An aspartate on a helix of the general stress protein CsbD, from Chryseobacterium, sits at the centre of the site where this nanobody (VHH) is modelled to bind. All structures and outcomes here are computed, not measured, and real binding may differ.

The target sequence: METNHNRPRIPFKITGDWKTQSKQLKEKFSVLTDWDLLFTEGKERELIEKVGNRLRKNREEVIDLLKYMNLSSI

The starting nanobody: QVQLQESGGGSVQAGGSLTLSCAASGYTFSNYIMGWFRQAPGKENEGVAAITALLGLTTYADSVKGRFTISRDNAKDTVYLRMNSLKPEDTAIYYCASLDVRDSSVNTYQYWGQGTQVTVSS

Modelled complex:
């Protein structure tokens, strides 16, 4: 079966303090809801889809957004 | 192969300004999130600022908000950190780093420069 083109070829992982990062995302994008940003470790694909749908951004743009917010992942 | 080279560090008095540059080579610069980090003696490495690869967005550590500005010039493969209103506590070695948006096996900054010293005297 052909893979879903929304499935990441290499797993993306949220690192750092998601509570702080999600608050900052809501401040930058007021259209995001708590539901859009609901995240459990291992569920990065679902988060990317919800945020992308809300912001009308593709997977790479959402990953760009999520990675750059994580200054603590050094 | 991949190289990041910082420049623009030096000594200034408190209240002064410096602009750091980081020239990148060996990869497609526009695919990378760029970040600035710093490490003072005896302290952990601290994220200072980051700028997205695709979205034109910036973020900053609380300690530098309103004083520092990150920017990038994809035509010159260069990222900048404009530092205003410098304080002695900003004294550190500053590093630029890059994070590939397209390589999801990389979840943290993967390429690092050698660092440039910034010293702020009171």
């Amino acid at each position: 079966m052909e893979t879903n083109h929304n499935r990441p070829r290499i797993p993306f992982k949220i690192t750092g303090d998601w509570k702080t990062q999600s608050k900052q995302l809501k401040e930058k994008f007021s259209v995001l809801t708590d539901w859009d940003l609901l995240f459990t470790e291992g569920k990065e694909r679902e988060l990317i889809e919800k945020v992308g749908n809300r912001l009308r951004k593709n997977r790479e743009e959402v990953i760009d957004l999520l990675k750059y917010m994580n200054l603590s992942s050094i | 192969q991949v190289q990041l080279q910082e420049s623009g560090g030096g000594s200034v008095q408190a209240g002064g300004s410096l602009t750091l540059s980081c020239a990148a080579s060996g990869y497609t610069f526009s695919n990378y999130i760029m970040g600035w980090f710093r490490q003072a003696p005896g302290k952990e490495n601290e994220g200072v600022a980051a700028i997205t690869a695709l979205l034109g967005l910036t973020t900053y550590a609380d300690s530098v908000k309103g004083r520092f500005t990150i920017s990038r010039d994809n035509a010159k493969d260069t990222v900048y950190l404009r530092m205003n209103s410098l304080k002695p506590e900003d004294t550190a070695i500053y590093y630029c780093a890059s994070l590939d948006v397209r390589d999801s096996s990389v979840n943290t900054y993967q390429y690092w420069g050698q660092g440039t010293q910034v010293t702020v005297s009171s």

Numbering runs sequentially along each chain, with no antibody scheme. The aspartate is the target's Asp64, which hydrogen-bonds to the binder's CDR2 backbone. Nearby, the target's Lys67 bonds to the CDR3 backbone, and its Tyr68 offers a ring to pack against. Each mutant is built on the best design so far, the incumbent, and compared with it.

It seems that L54S+N107T, placed in the incumbent, is unfavorable to predicted binding. The binder's Leu54, in CDR2, lies against the target's Glu60, Glu61 and Asp64, while Asn107 in CDR3 only grazes the target. The mutant has no reliable pose. Serine may cover too little of the helix, though either mutation could be responsible.

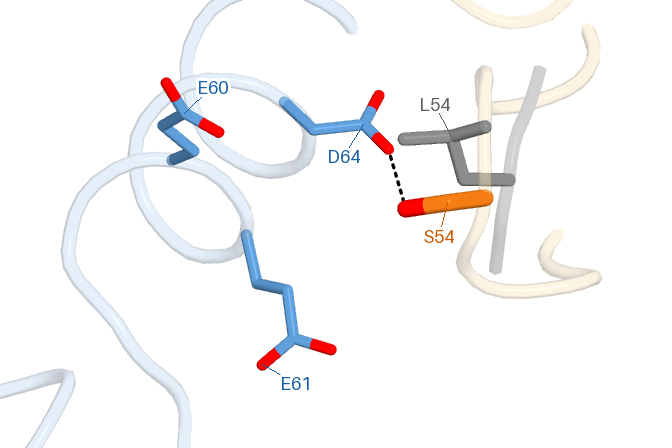
L54S beside the target's Glu60, Glu61 and Asp64, with the old side chain gray, the new one orange and target residues blue. Here and below, any dashes link polar atoms that lie close in one sampled model; the description keeps to bonds found in a majority of the models.

When I33H+T52Y is introduced, the complex is predicted to be much weaker. The binder's Ile33 (CDR1) and Thr52 (CDR2) both rest on the target's Asp64 and Tyr68, and Ile33 also meets Lys67. Two rings plausibly crowd this central patch, but no trustworthy pose emerges to show it.

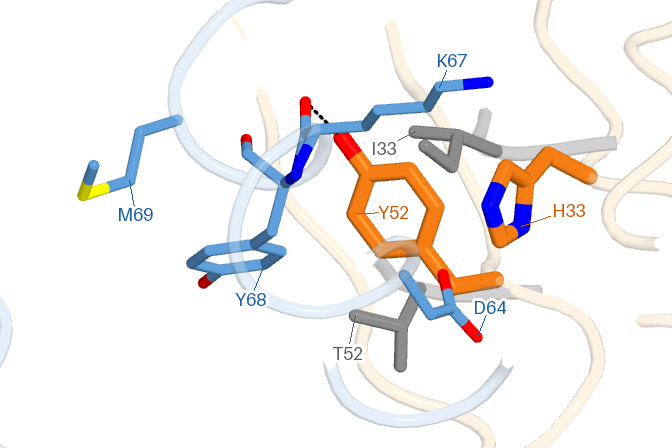
T52Y and I33H with the target's Asp64, Lys67, Tyr68 and Met69.

L55Y — predicted call: worse. The binder's Leu55, in CDR2, nestles against the target's Lys57, Glu61 and Leu65, and its backbone bonds to Asp64. With tyrosine the placement becomes uncertain, suggesting that leucine's shape suits this spot better than a long, flat ring.

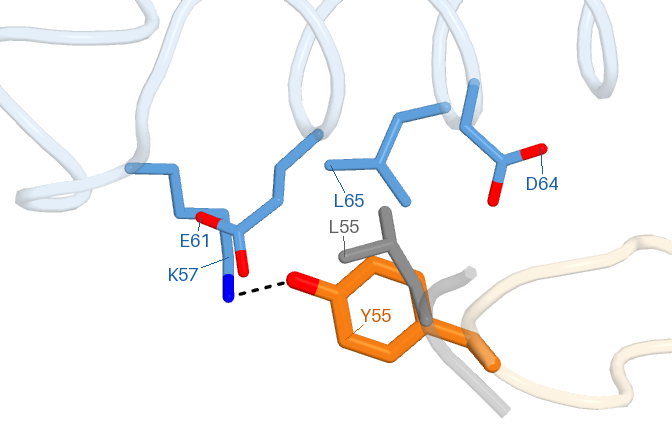
L55Y among the target's Lys57, Glu61, Asp64 and Leu65.

L57I appears unfavorable to modelled binding. The binder's Leu57, also in CDR2, touches the target's Phe29 and Tyr68. Isoleucine is just as large and hydrophobic, yet yields no dependable pose, and the contacts do not explain why.

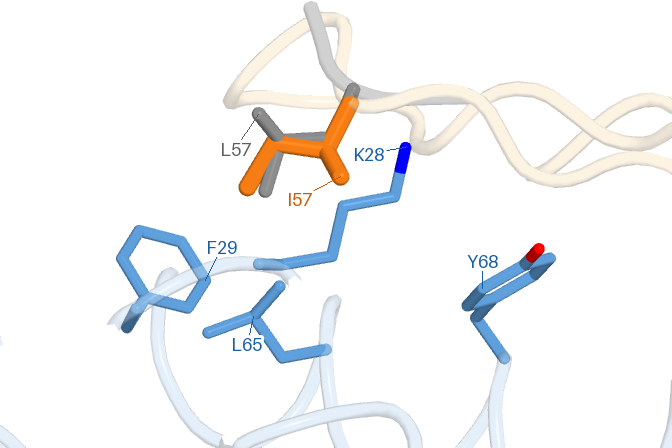
L57I near the target's Lys28, Phe29, Leu65 and Tyr68.

With I33A+S105D, the expected complex is weaker, and its pose is unresolved. Alanine removes most of the side chain that meets the target's Asp64, Lys67 and Tyr68. Aspartate puts a charge where CDR3's Ser105 touches the target's hydrophobic Ile10. Either could be costly.

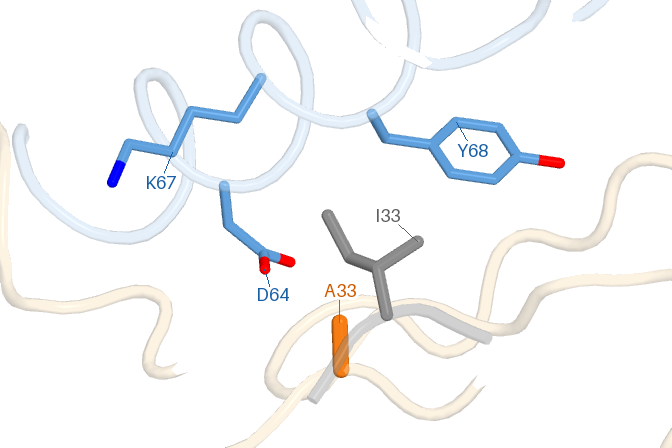
I33A with the target's Asp64, Lys67 and Tyr68.

I33E+N107D — computed call: far worse. No convincing pose remains. Glutamate replaces the binder's hydrophobic Ile33 beside the target's Asp64, where like charges may repel. The second acid, replacing the lightly engaged Asn107, cannot be judged separately.

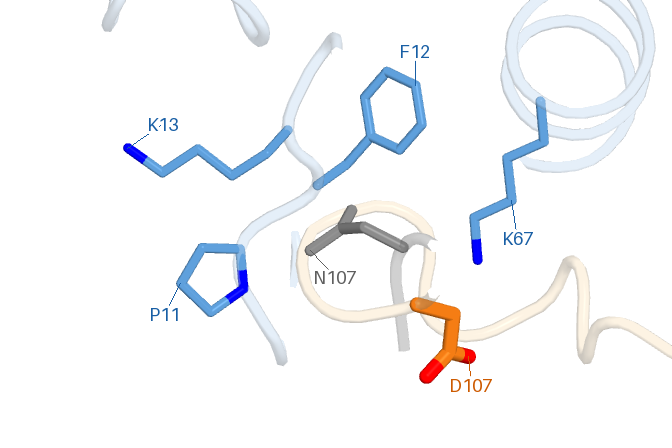
N107D, laid onto the earlier design's pose, near the target's Pro11, Phe12, Lys13 and Lys67.

It seems that S104D+T108E, both in CDR3, is inconsequential for predicted binding. The binder's Ser104 bonds to the backbone of the target's Ile10 and touches Ile10 and Phe12. Aspartate instead lies against Pro11 and Phe12 and forms a salt bridge with the target's Arg59. The binder's Thr108 only brushes the target's Ser73, and glutamate there finds no lasting partner. Gains and losses may cancel, and the incumbent stays.

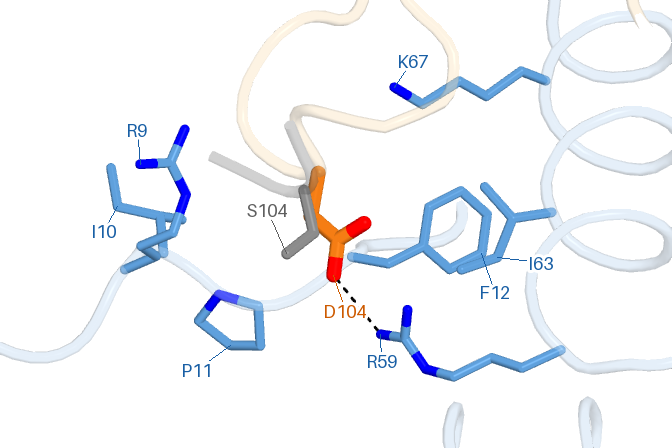
S104D with the target's Ile10, Pro11, Phe12 and Arg59.

When A50D is introduced, the modelled complex is much weaker and has no settled pose. The binder's Ala50, in CDR2, lies just at the edge of contact with the target's Tyr68 and Leu71. Light contact need not mean spare room: a carboxylate here would probably lose water without gaining a partner.

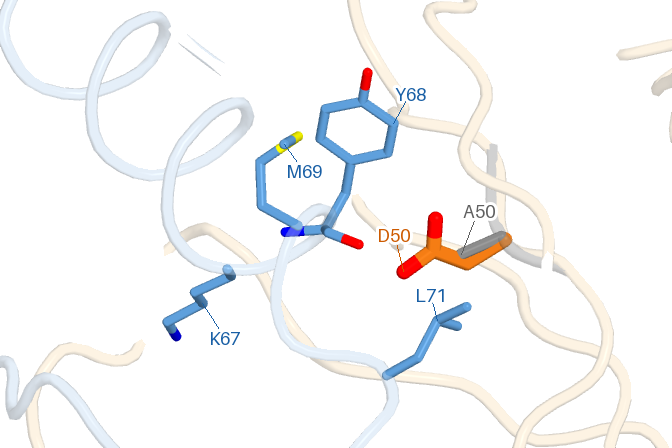
A50D, laid onto the earlier design's pose, near the target's Lys67, Tyr68, Met69 and Leu71.

L54D+T108E — predicted call: worse. The pose is uncertain, but aspartate would replace the binder's Leu54 amid the target's acidic Glu60, Glu61 and Asp64. Since T108E has already appeared in a neutral pair, repulsion at position 54 is the likelier cause.

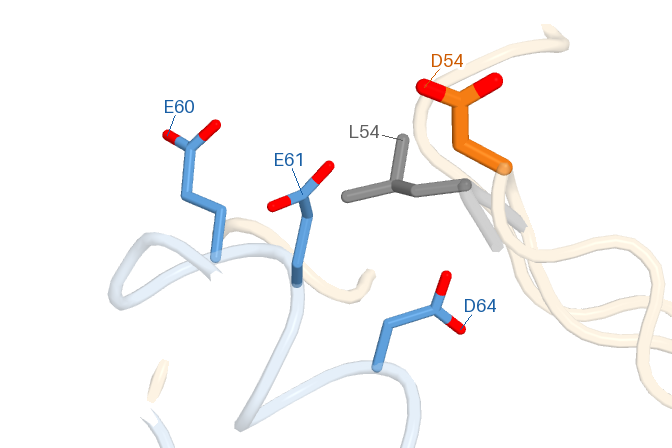
L54D facing the target's Glu60, Glu61 and Asp64.

L55M+L99F looks unfavorable to computed binding, leaving no reliable pose. Flexible methionine replaces the binder's Leu55 beside the target's Leu65, and a ring replaces CDR3's Leu99 against the target's Lys67. Both remain hydrophobic, so shape is the suspected problem, at one position or both.

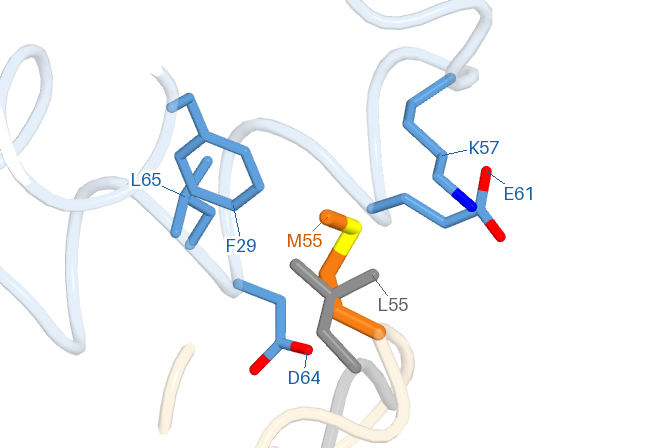
L55M with the target's Phe29, Lys57, Glu61, Asp64 and Leu65.

With L54Y, the predicted complex is essentially no different. Tyrosine keeps leucine's contacts with the target's Glu60, Glu61 and Asp64, including the backbone hydrogen bond. Elsewhere, the binder's Val101 gains the target's Ile63, and the binder's Tyr109 takes over from Thr59 against the target's Leu71. Position 54 apparently has room for a ring, but the incumbent is retained.

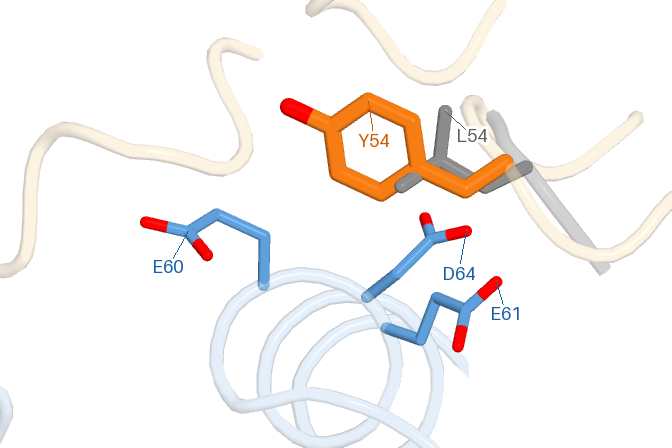
L54Y against the target's Glu60, Glu61 and Asp64.

L99I+S105D — modelled call: worse. Isoleucine reshapes the binder's contact with the target's Lys67, and aspartate again lands by the target's Ile10. No firm pose results. Each mutation has a plausible cost, and neither is isolated.

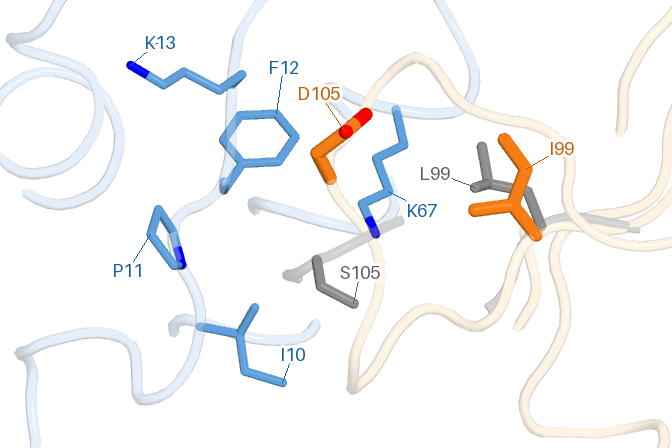
S105D and L99I, laid onto the earlier design's pose, with the target's Ile10, Pro11, Phe12, Lys13 and Lys67.

It seems that L57F+T58A is inconsequential for expected binding. Phenylalanine keeps the target's Phe29 and Tyr68 and reaches Lys28 and Leu65 as well. However, the backbone bond from the binder's position 58 to Lys28 disappears, as does the bond from its Ser104 to the target's Ile10. Broader packing may merely offset these losses, and neither mutation is kept.

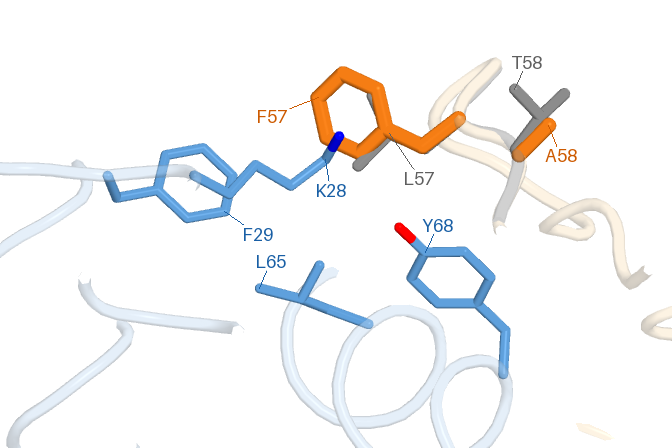
L57F and T58A, with the old binder laid onto the new pose, near the target's Lys28, Phe29, Leu65 and Tyr68.

When T52S is introduced, the complex is predicted to be much tighter, and this mutant becomes the incumbent. The binder's Thr52 presses on the target's Asp64 and Tyr68, whereas serine touches only Tyr68. The bond from the binder's Ser104 to the target's Ile10 also goes. Lost contacts alone do not explain the gain, but removing a methyl group may relieve crowding and let CDR2 settle onto the helix.

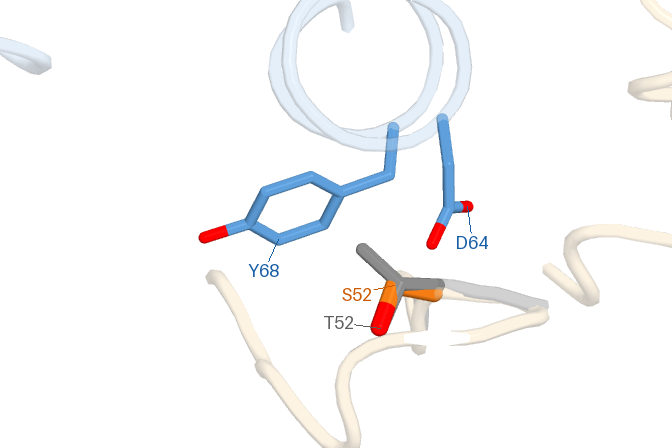
T52S beside the target's Asp64 and Tyr68.

T59I+S104D — predicted call: better. In CDR2, isoleucine keeps threonine's contacts with the target's Tyr68 and Leu71 and adds Met69, a natural match for a nonpolar side chain. In CDR3, aspartate stays against the target's Phe12 and adds the salt bridge to Arg59. S104D was earlier part of a neutral pair in a different background, so the credit cannot be divided. Both mutations join the incumbent.

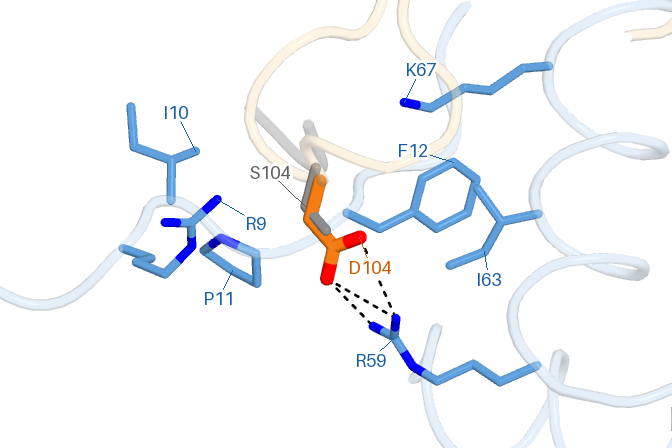
S104D near the target's Ile10, Pro11, Phe12 and Arg59.

L57V+R102Y appears favorable to modelled binding, and both mutations are carried forward. Valine gives up the target's Phe29 but stays on Tyr68. In CDR3, tyrosine trades arginine's salt bridge with the target's Glu60 for packing against that residue. The binder's Ser52 also gains a hydrogen bond to the target's Asp64, perhaps reflecting a better-seated CDR2. Either mutation could drive the gain, and valine's presence argues against blaming the earlier isoleucine result on branching alone.

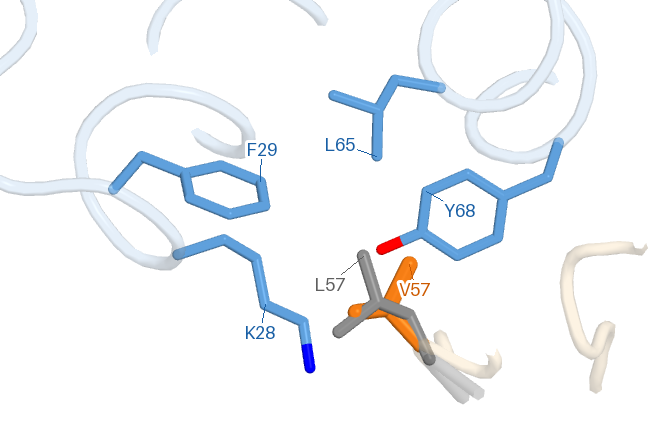
L57V with the target's Lys28, Phe29, Leu65 and Tyr68.

With A53T+Y109K, the computed complex is much weaker, with no credible pose. The binder's Ala53, in CDR2, bonds through its backbone to the target's Asp64, and a branched side chain might disturb that bond. Lysine also replaces a CDR3 tyrosine that skims the target's Asn70 and Ser72, so the cause stays open.

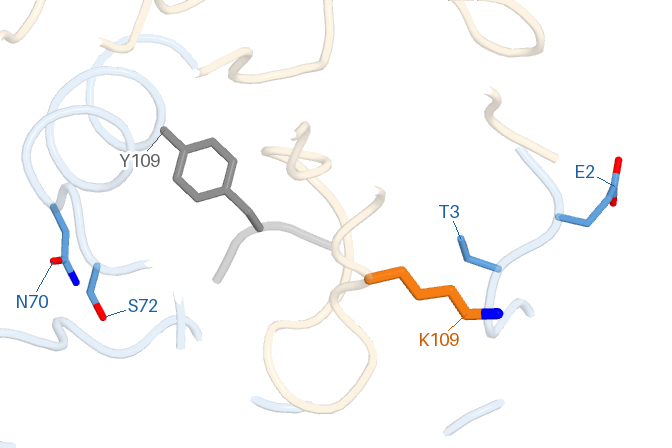
Y109K, laid onto the earlier design's pose, near the target's Glu2, Thr3, Asn70 and Ser72.

A50I+L54F — predicted call: far worse. The pose is again uncertain. Isoleucine adds bulk where the binder's Ala50 approaches the target's Tyr68 and Leu71, and phenylalanine faces the target's Glu60, Glu61 and Asp64. Because tyrosine was tolerated at position 54 in an earlier background, crowding at position 50 is the stronger suspect.

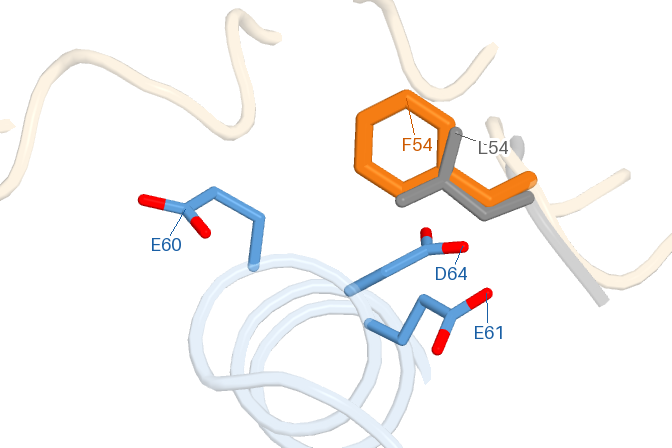
L54F beside the target's Glu60, Glu61 and Asp64.

The best design overall carries T52S+L57V+T59I+R102Y+S104D. It is predicted to bind far better than the start, with a confidently modelled interface.

Its sequence: QVQLQESGGGSVQAGGSLTLSCAASGYTFSNYIMGWFRQAPGKENEGVAAISALLGVTIYADSVKGRFTISRDNAKDTVYLRMNSLKPEDTAIYYCASLDVYDDSVNTYQYWGQGTQVTVSS

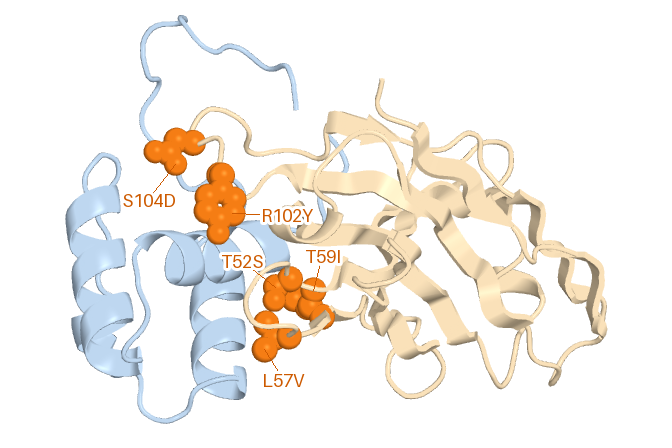
The whole final complex, with the target pale blue, the binder pale orange and side chains that differ from the start as orange spheres.

The predictions favor a binder that keeps its backbone close to the target's helix, with positions 53 to 55 bonding to Asp64 and positions 100, 103 and 106 bonding to Lys67. Small side chains suit the centre: serine at binder position 52 is the clearest single gain, and alanine remains at 50 and 53. Around them, the predictions favor nonpolar packing from the binder's Ile33, Leu55, Val57, Ile59 and Leu99, with leucine or tyrosine at 54. At the edge, the binder's Tyr102 against the target's Glu60 and its Asp104 paired with the target's Arg59 both belong to favored pairs of mutations.

The predictions argue against an acid at binder position 50 and tyrosine at 55. Less certainly, because these were tested only in pairs, they disfavor acids at 33, 54 and 105 and extra bulk at 50, 52 and 53. Even a conservative swap such as L57I can cost predicted affinity, so this target appears to ask for precise fit more than added contact.